Binding a β-sheet face of FlgD with a helical minibinder

A methionine, its greasy side chain set on a β-strand among lysines, arginines and other nonpolar residues, distinguished this site on the flagellin biosynthesis protein FlgD from Bacteroidota. All structures and outcomes described here were predicted by computation, and none was measured.

Target sequence, possibly one domain of the protein: MKVLKSILVLGILMAGSFDYAQTSTYKCMLQLKNYNSEDGAYIIASLVDAQGKYVKTLSVMGDERRWYHNLKEWYKFKKASKENVDAITGASVAAGNRAVKVFKIDDQYLNNGYKIKFESAVEENPYYSEDVSVPLSDEGLTQKYDGKGYIRFVKIVKN

Starting binder, 64 residues: MKEKIIAILEAFAASPGEKDDDELLDLFADLLNRYAREGGSDDEVDELMETMFELLEEKRRRRQ

In silico complex, binder last:
Amino acid sequence: MKVLKSILVLGILMAGSFDYAQTSTYKCMLQLKNYNSEDGAYIIASLVDAQGKYVKTLSVMGDERRWYHNLKEWYKFKKASKENVDAITGASVAAGNRAVKVFKIDDQYLNNGYKIKFESAVEENPYYSEDVSVPLSDEGLTQKYDGKGYIRFVKIVKN
Amino acid sequence: MKEKIIAILEAFAASPGEKDDDELLDLFADLLNRYAREGGSDDEVDELMETMFELLEEKRRRRQ
């Protein structure tokens, strides 16, 4: 009886350990600069490796597919990978506005040299292939990152 | 408008679920953008954002 109860409790703990979520959620808040245009910014957040090679798309902020070719580096990846982004696609973000997005990232990528890359484009305006780059690490997620293009800042908190 | 944003922050702080949190965060961003357009001061808007970040971090700690 005692030994059987101990084995059952261990088995439950072992099963619980092996039946764990391999994905964590991250909350991303960003704000756009007050750039001079009425057009919203198309913004792509992507997981990239240490060399900048695309792993997967995390969020697509812009829902009109006819404009995706303006996000040149990302669009090459999207076509080559045949990635379906429908479930992670939302509206573009207007100048000065804030948006909050949720990223789902496999736990294996945290603290392993990966980054979250933000690229941005506004119609009739330049494309920024790396507006913001955020190290996906415990230290990198402690601070706010200023953008080089249309993004004012990005802040990411692991859920 | 500010009162509505504060109510969202309070609801977010009390919320136990991740799905409810996502909906509250979306509403927070929309209301904050509207408040800024309607003459909310930059300092007030920034303070409300920082409060949301503090609440996000607190919720992360509570899950441990």

That methionine was the target's M29. The binder began with F28 on helix 2 and M49 and F53 on helix 3 resting against it, while binder L32 and N33 met the target's R98. At each step a script made one change to the best design so far, the incumbent, and the variant was compared with that design.

Step 1. The model estimated that D22N left binding about the same. Binder D22, on helix 2, had formed a salt bridge with target K27, whereas the neutral asparagine only grazed K27 and V102. The ion pair apparently contributed little, as is common where water competes for the charges. The starting design remained the incumbent.

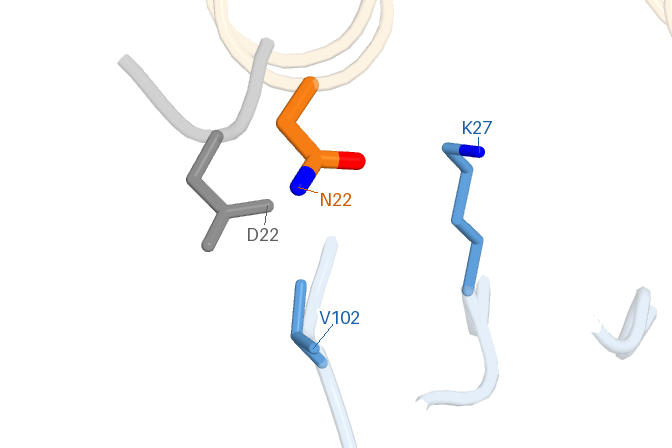
D22N beside target K27 and V102, with the old side chain in gray, the new one in orange and target residues in blue. Only one of the repeated predictions is pictured each time, with dashes for its possible hydrogen bonds; a bond that most other predictions lack is treated as absent in the text.

Step 2. With V45L, engagement of the target was predicted to be greatly enhanced. Valine and leucine at this helix 3 position both merely brushed target R98, so direct contact did not explain the gain. Elsewhere, binder A29 settled against R98, and binder L56 moved from target K27 to M29. Leucine favors helices more than valine does and may have seated the binder better. V45L was carried forward.

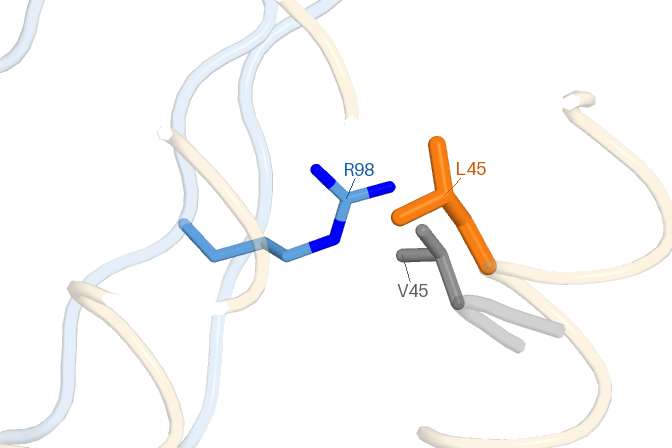
V45L near target R98.

Step 3. Given L32H, the variant was expected to fall far short of the incumbent in binding. Binder L32, on helix 2, had lain against target R98; with histidine, the model found no reliable placement for the binder. A rigid ring may have fitted poorly alongside the arginine. The change was discarded.

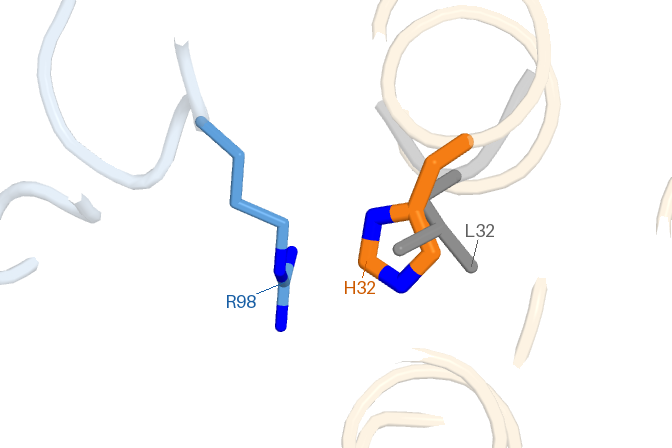
L32H near target R98.

Step 4. In the L25A variant, predicted recognition of the target was poorer. Binder L25 had reached from helix 2 to target K27, M29 and V100, but alanine retained only V100. The binder shifted, its A29 moving from target R98 to A99 and V100, and its E50 losing a salt bridge to target K144. A methyl group was probably too short to hold this spot, and leucine stayed.

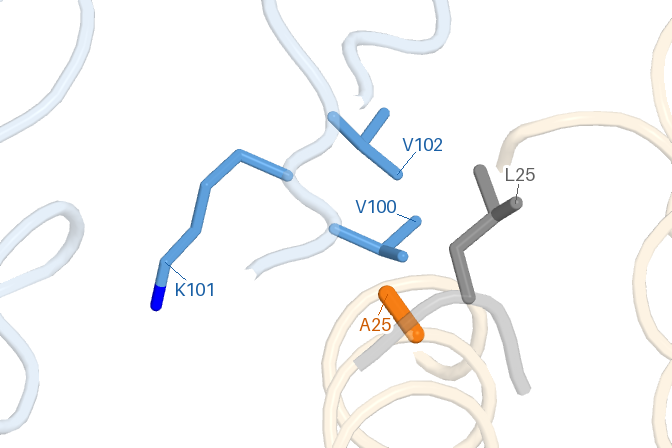
L25A with target V100, K101 and V102, the old binder superimposed on the new pose.

Step 5. R60L, on helix 3, hurt binding in the model. Leucine kept the arginine's contact with target V157 and added N159, but binder L56 left target M29 and binder R63 left N159. The local gain seemed to come at the neighbors' expense, and the incumbent stood.

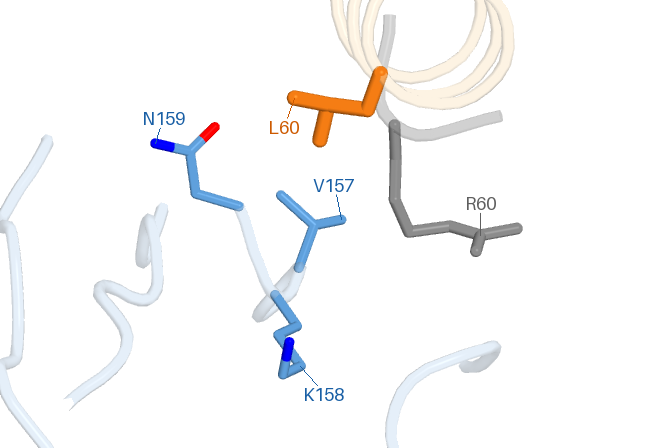
R60L with target V157, K158 and N159.

Step 6. For L56Y, the computed verdict was much weaker binding. Binder L56, on helix 3, had covered target M29 and V157. Tyrosine kept V157, reached K27 and hydrogen-bonded to N159, but gave up M29. Binder D46 gained a salt bridge to target R98, while binder A29 and R63 lost their packing on R98 and N159. The ring was probably too bulky to sit against the methionine, and the new polar bonds did not compensate. The change was rejected.

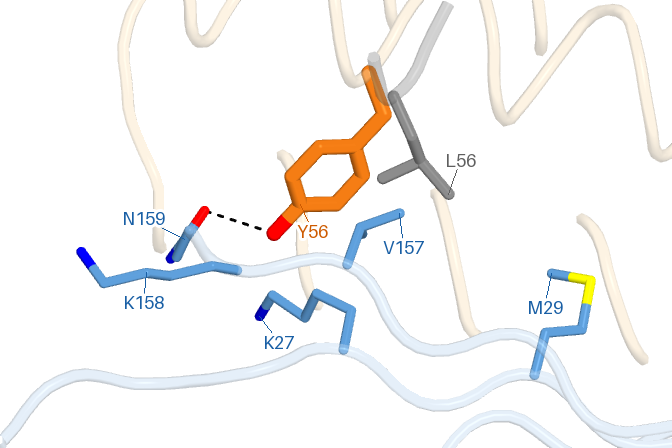
L56Y among target K27, M29, V157, K158 and N159.

Step 7. The model estimated that D46A sharply diminished binding. In the incumbent, binder D46 on helix 3 formed a salt bridge with target R152, and alanine made no lasting contact in its place. Unlike the pair removed in step 1, this one appeared to be an anchor. Aspartate was retained.

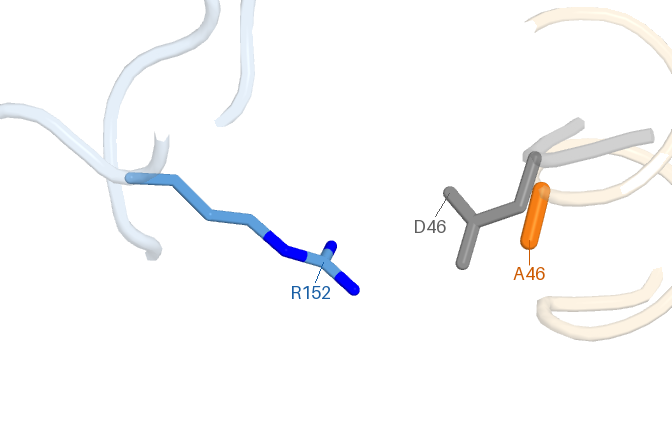
D46A opposite target R152.

Step 8. With F53L, the binder's engagement was predicted to be far stronger. Leucine on helix 3 touched the same target residues as phenylalanine had: M29, F153 and K155. Farther along, binder R63 gained a hydrogen bond to the backbone of target K158. The smaller side chain may have let the helix settle more comfortably while still covering the nonpolar patch. V45L/F53L became the incumbent.

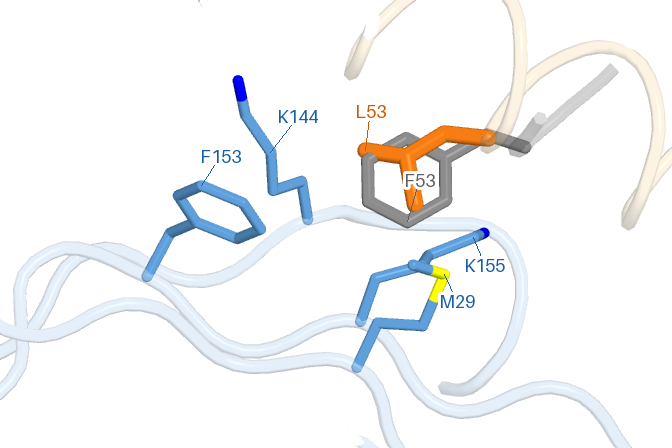
F53L among target M29, K144, F153 and K155.

Step 9. Given L32Q, the variant was expected to roughly equal the incumbent in binding. Glutamine still lay along target R98 and added a hydrogen bond to it, although binder L25, M52 and L56 lost touch with target M29. Together with step 3, this suggested that the position accepted a flexible side chain, polar or not, more readily than a ring. Leucine was kept.

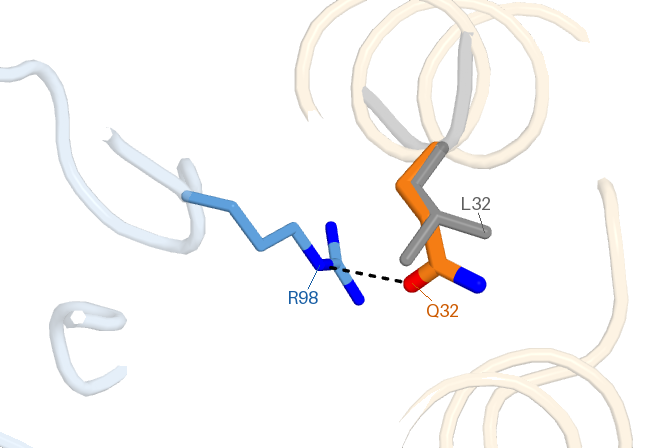
L32Q beside target R98.

Step 10. In the A29E variant, modelled recognition was far poorer. Binder A29, on helix 2, had sat against target R98, and with glutamate no dependable complex emerged. An acid might seem a natural partner for arginine, but an alanine already in contact probably marked a gap too tight for it. The change was dropped.

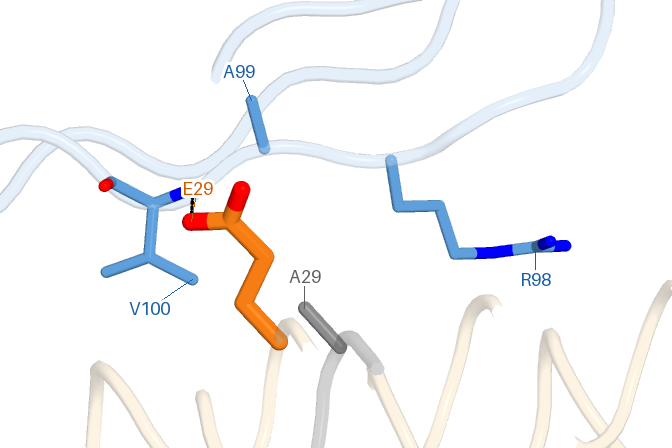
A29E near target R98, A99 and V100.

Step 11. L25M made little difference to predicted binding. Methionine preserved the leucine's contacts with target K27 and V100, though neither it nor binder L56 now touched target M29. Long and nonpolar, it apparently supplied the bulk that alanine had lacked. The incumbent was unchanged.

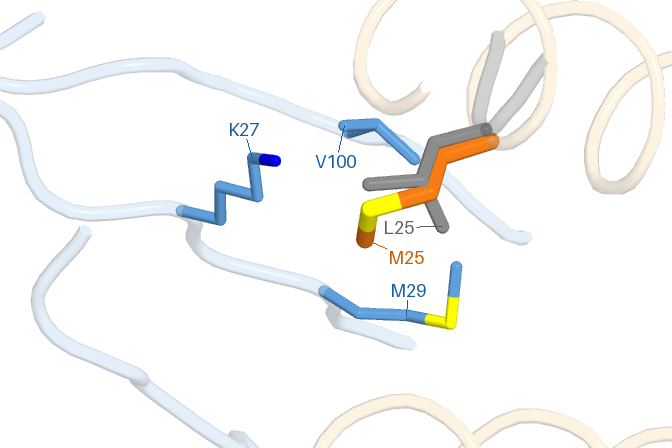
L25M with target K27, M29 and V100.

Step 12. For N33D, the computed verdict was greatly weakened binding. Binder N33, on helix 2, had rested on target N97 and R98 and hydrogen-bonded to the R98 backbone. The aspartate variant could not be placed with confidence. Aspartate has nearly the same shape but lacks the amide hydrogen-bond donor, so it might have left a charge facing a backbone carbonyl. Asparagine stayed.

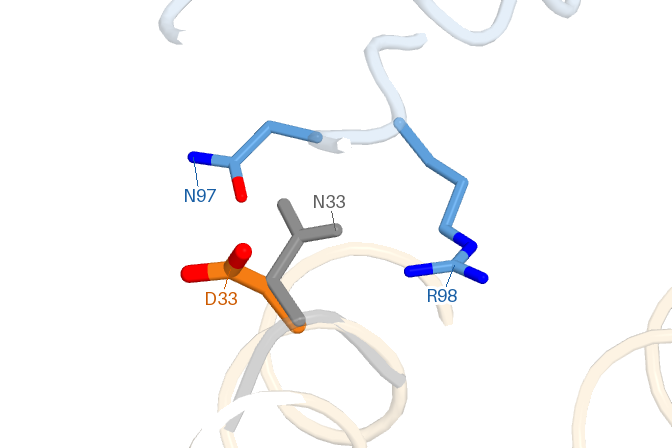
N33D with target N97 and R98, the variant superimposed on the earlier design's pose.

Step 13. The model estimated that R60L, now made on V45L/F53L, greatly diminished binding. Leucine touched target V157 as arginine had, yet binder F28, M52 and L56 all came away from target M29. As in step 5, the cost seemed to arise at a distance, for reasons the local contacts did not reveal. Arginine was again retained.

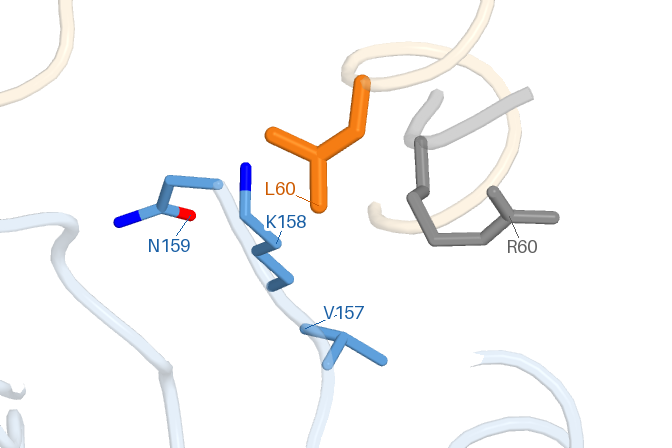
R60L in the V45L/F53L design, with target V157, K158 and N159.

Step 14. With L53D, engagement was predicted to be severely impaired. Binder L53 had covered target M29, F153 and K155, and aspartate left no credible binding arrangement. Despite the nearby lysine, putting a carboxylate against methionine and phenylalanine probably cost too much in lost hydration and packing. The change was discarded.

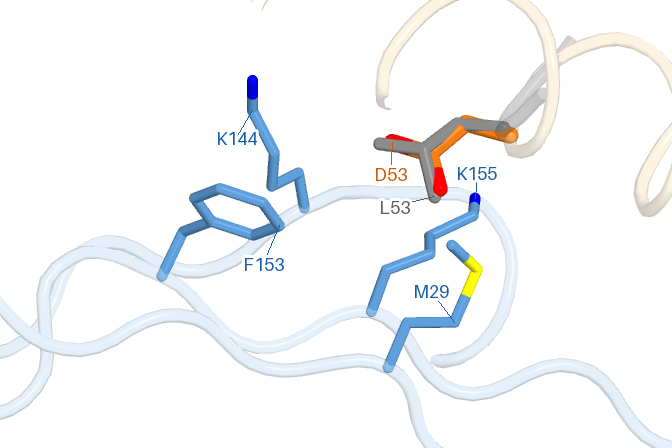
L53D near target M29, K144, F153 and K155.

Step 15. Given M49V, the variant was expected to fall short of the incumbent in binding. From helix 3, binder M49 had spanned target M29, R98 and F153; valine reached only F153. Binder L25, M52 and L56 also lost target M29, although binder E57 gained contact with K155. The short, branched side chain seemed unable to bridge the patch, and methionine stayed.

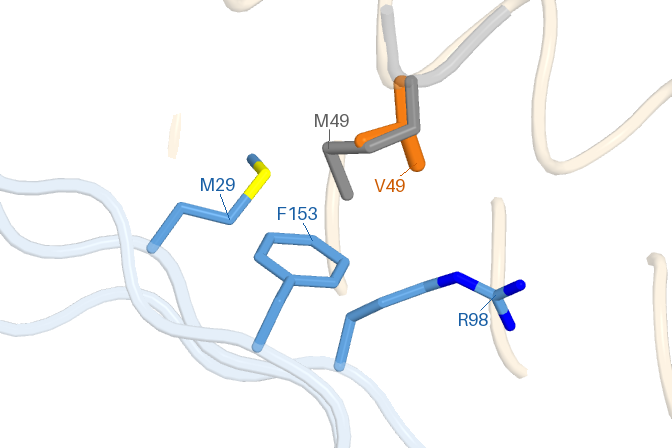
M49V with target M29, R98 and F153.

Step 16. In the L25N variant, predicted recognition was poorer. Asparagine hydrogen-bonded to target K27 and kept V100, but lost M29. The binder shifted: its D20 replaced D22 as the salt-bridge partner of K27, its A29 slid from target R98 to A99, and its E18 left target N159. As with alanine, too little nonpolar bulk probably let helix 2 slip. The incumbent stood.

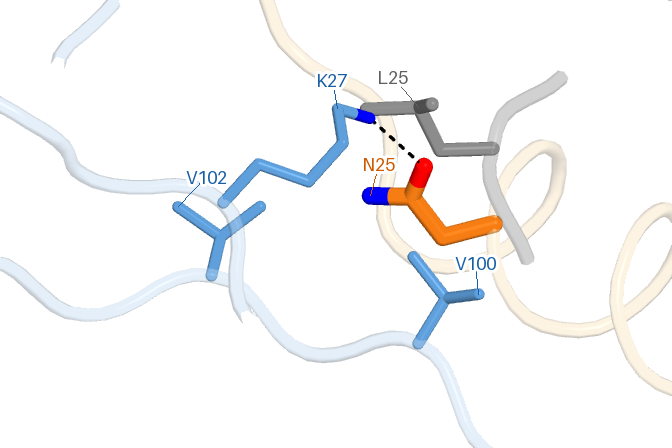
L25N with target K27, V100 and V102, the old binder superimposed on the new pose.

Step 17. L56M helped binding in the model. In this incumbent, binder L56 touched target K27 and M29; methionine lay on M29 and V157 instead, while binder L25 and M52 lost contact with target M29. Its flexible, unbranched chain probably followed this nonpolar surface better than leucine or the rigid tyrosine. L56M was carried forward.

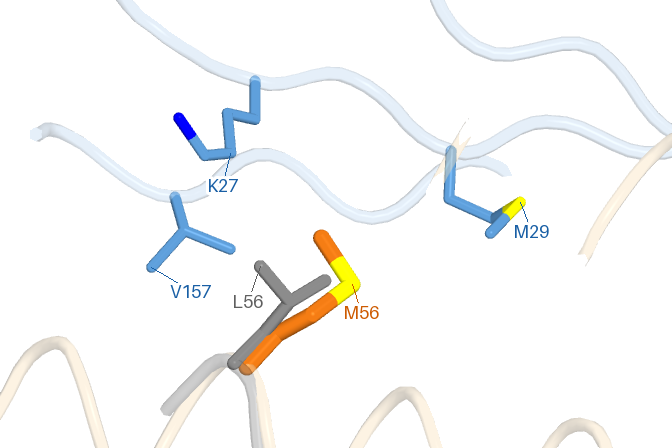
L56M with target K27, M29 and V157.

Step 18. For Q64N, the computed verdict was essentially unchanged binding. Neither amide made lasting contact with the target from the binder's C-terminal loop, so shortening the side chain presumably disturbed little. Glutamine was kept.

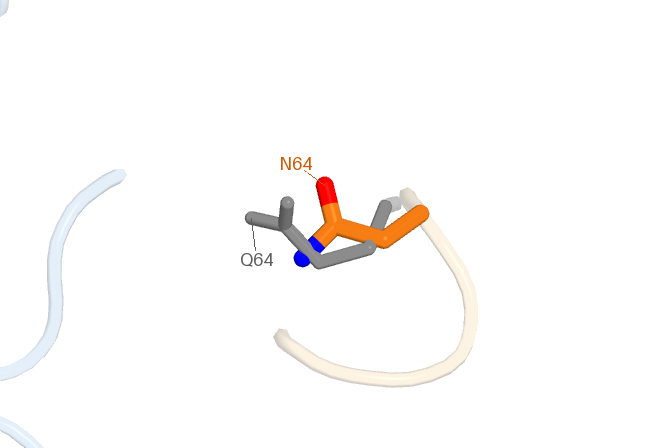
Q64N, with no target residue close enough to be drawn.

Step 19. The model estimated that M49I greatly diminished binding. Isoleucine kept the methionine's contacts with target R98 and F153 but missed M29, and binder L53 lost target F153. Like valine, it branches close to the backbone and apparently could not match methionine's reach. The change was rejected.

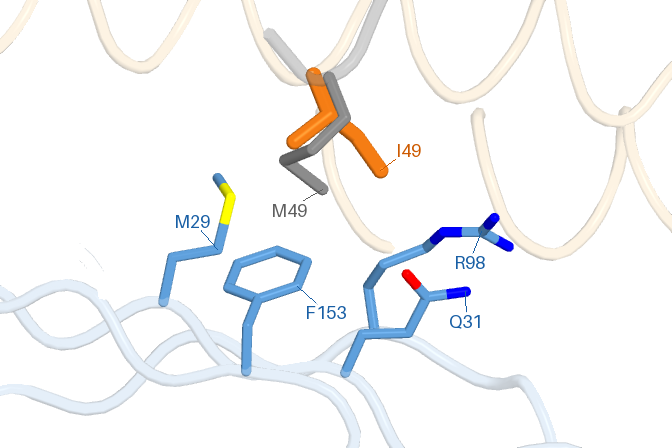
M49I with target M29, Q31, R98 and F153.

The best design overall was V45L/F53L/L56M, with a confidently modelled interface and predicted binding far better than that of the starting design.

Final binder: MKEKIIAILEAFAASPGEKDDDELLDLFADLLNRYAREGGSDDELDELMETMLELMEEKRRRRQ

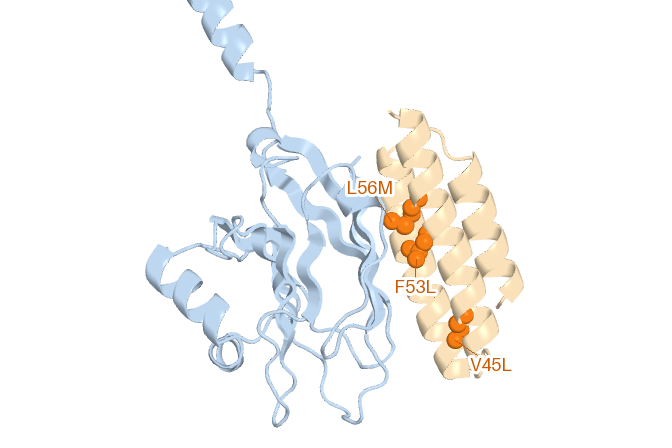
The final complex, with the target in pale blue, the binder in pale orange and the side chains that differ from the start as orange spheres.

The predictions favored aliphatic cover over the target's M29, F153 and V157, supplied by helix 3 of the binder: unbranched methionine at 49, leucine at 53 and methionine at 56. They disfavored β-branched residues at 49, an acid at 53 and the aromatic rings tried at 53 and 56. Leucine was much preferred to valine at binder position 45, despite its scant contact with the target.

On helix 2, the predictions favored a long nonpolar side chain, leucine or methionine, at 25 against target K27 and V100. Around target R98 they favored a small alanine at binder position 29, leucine or glutamine rather than histidine at 32, and asparagine at 33 for its backbone hydrogen bond.

Charge had to be placed with care. The predictions favored keeping binder D46 opposite target R152, and R60 rather than leucine beside target V157, while binder positions 22 and 64 tolerated asparagine. Although the site was rich in basic residues, acids at binder positions 29, 33 and 53 were strongly disfavored, and a new polar bond was no substitute for nonpolar packing at 25 or 56.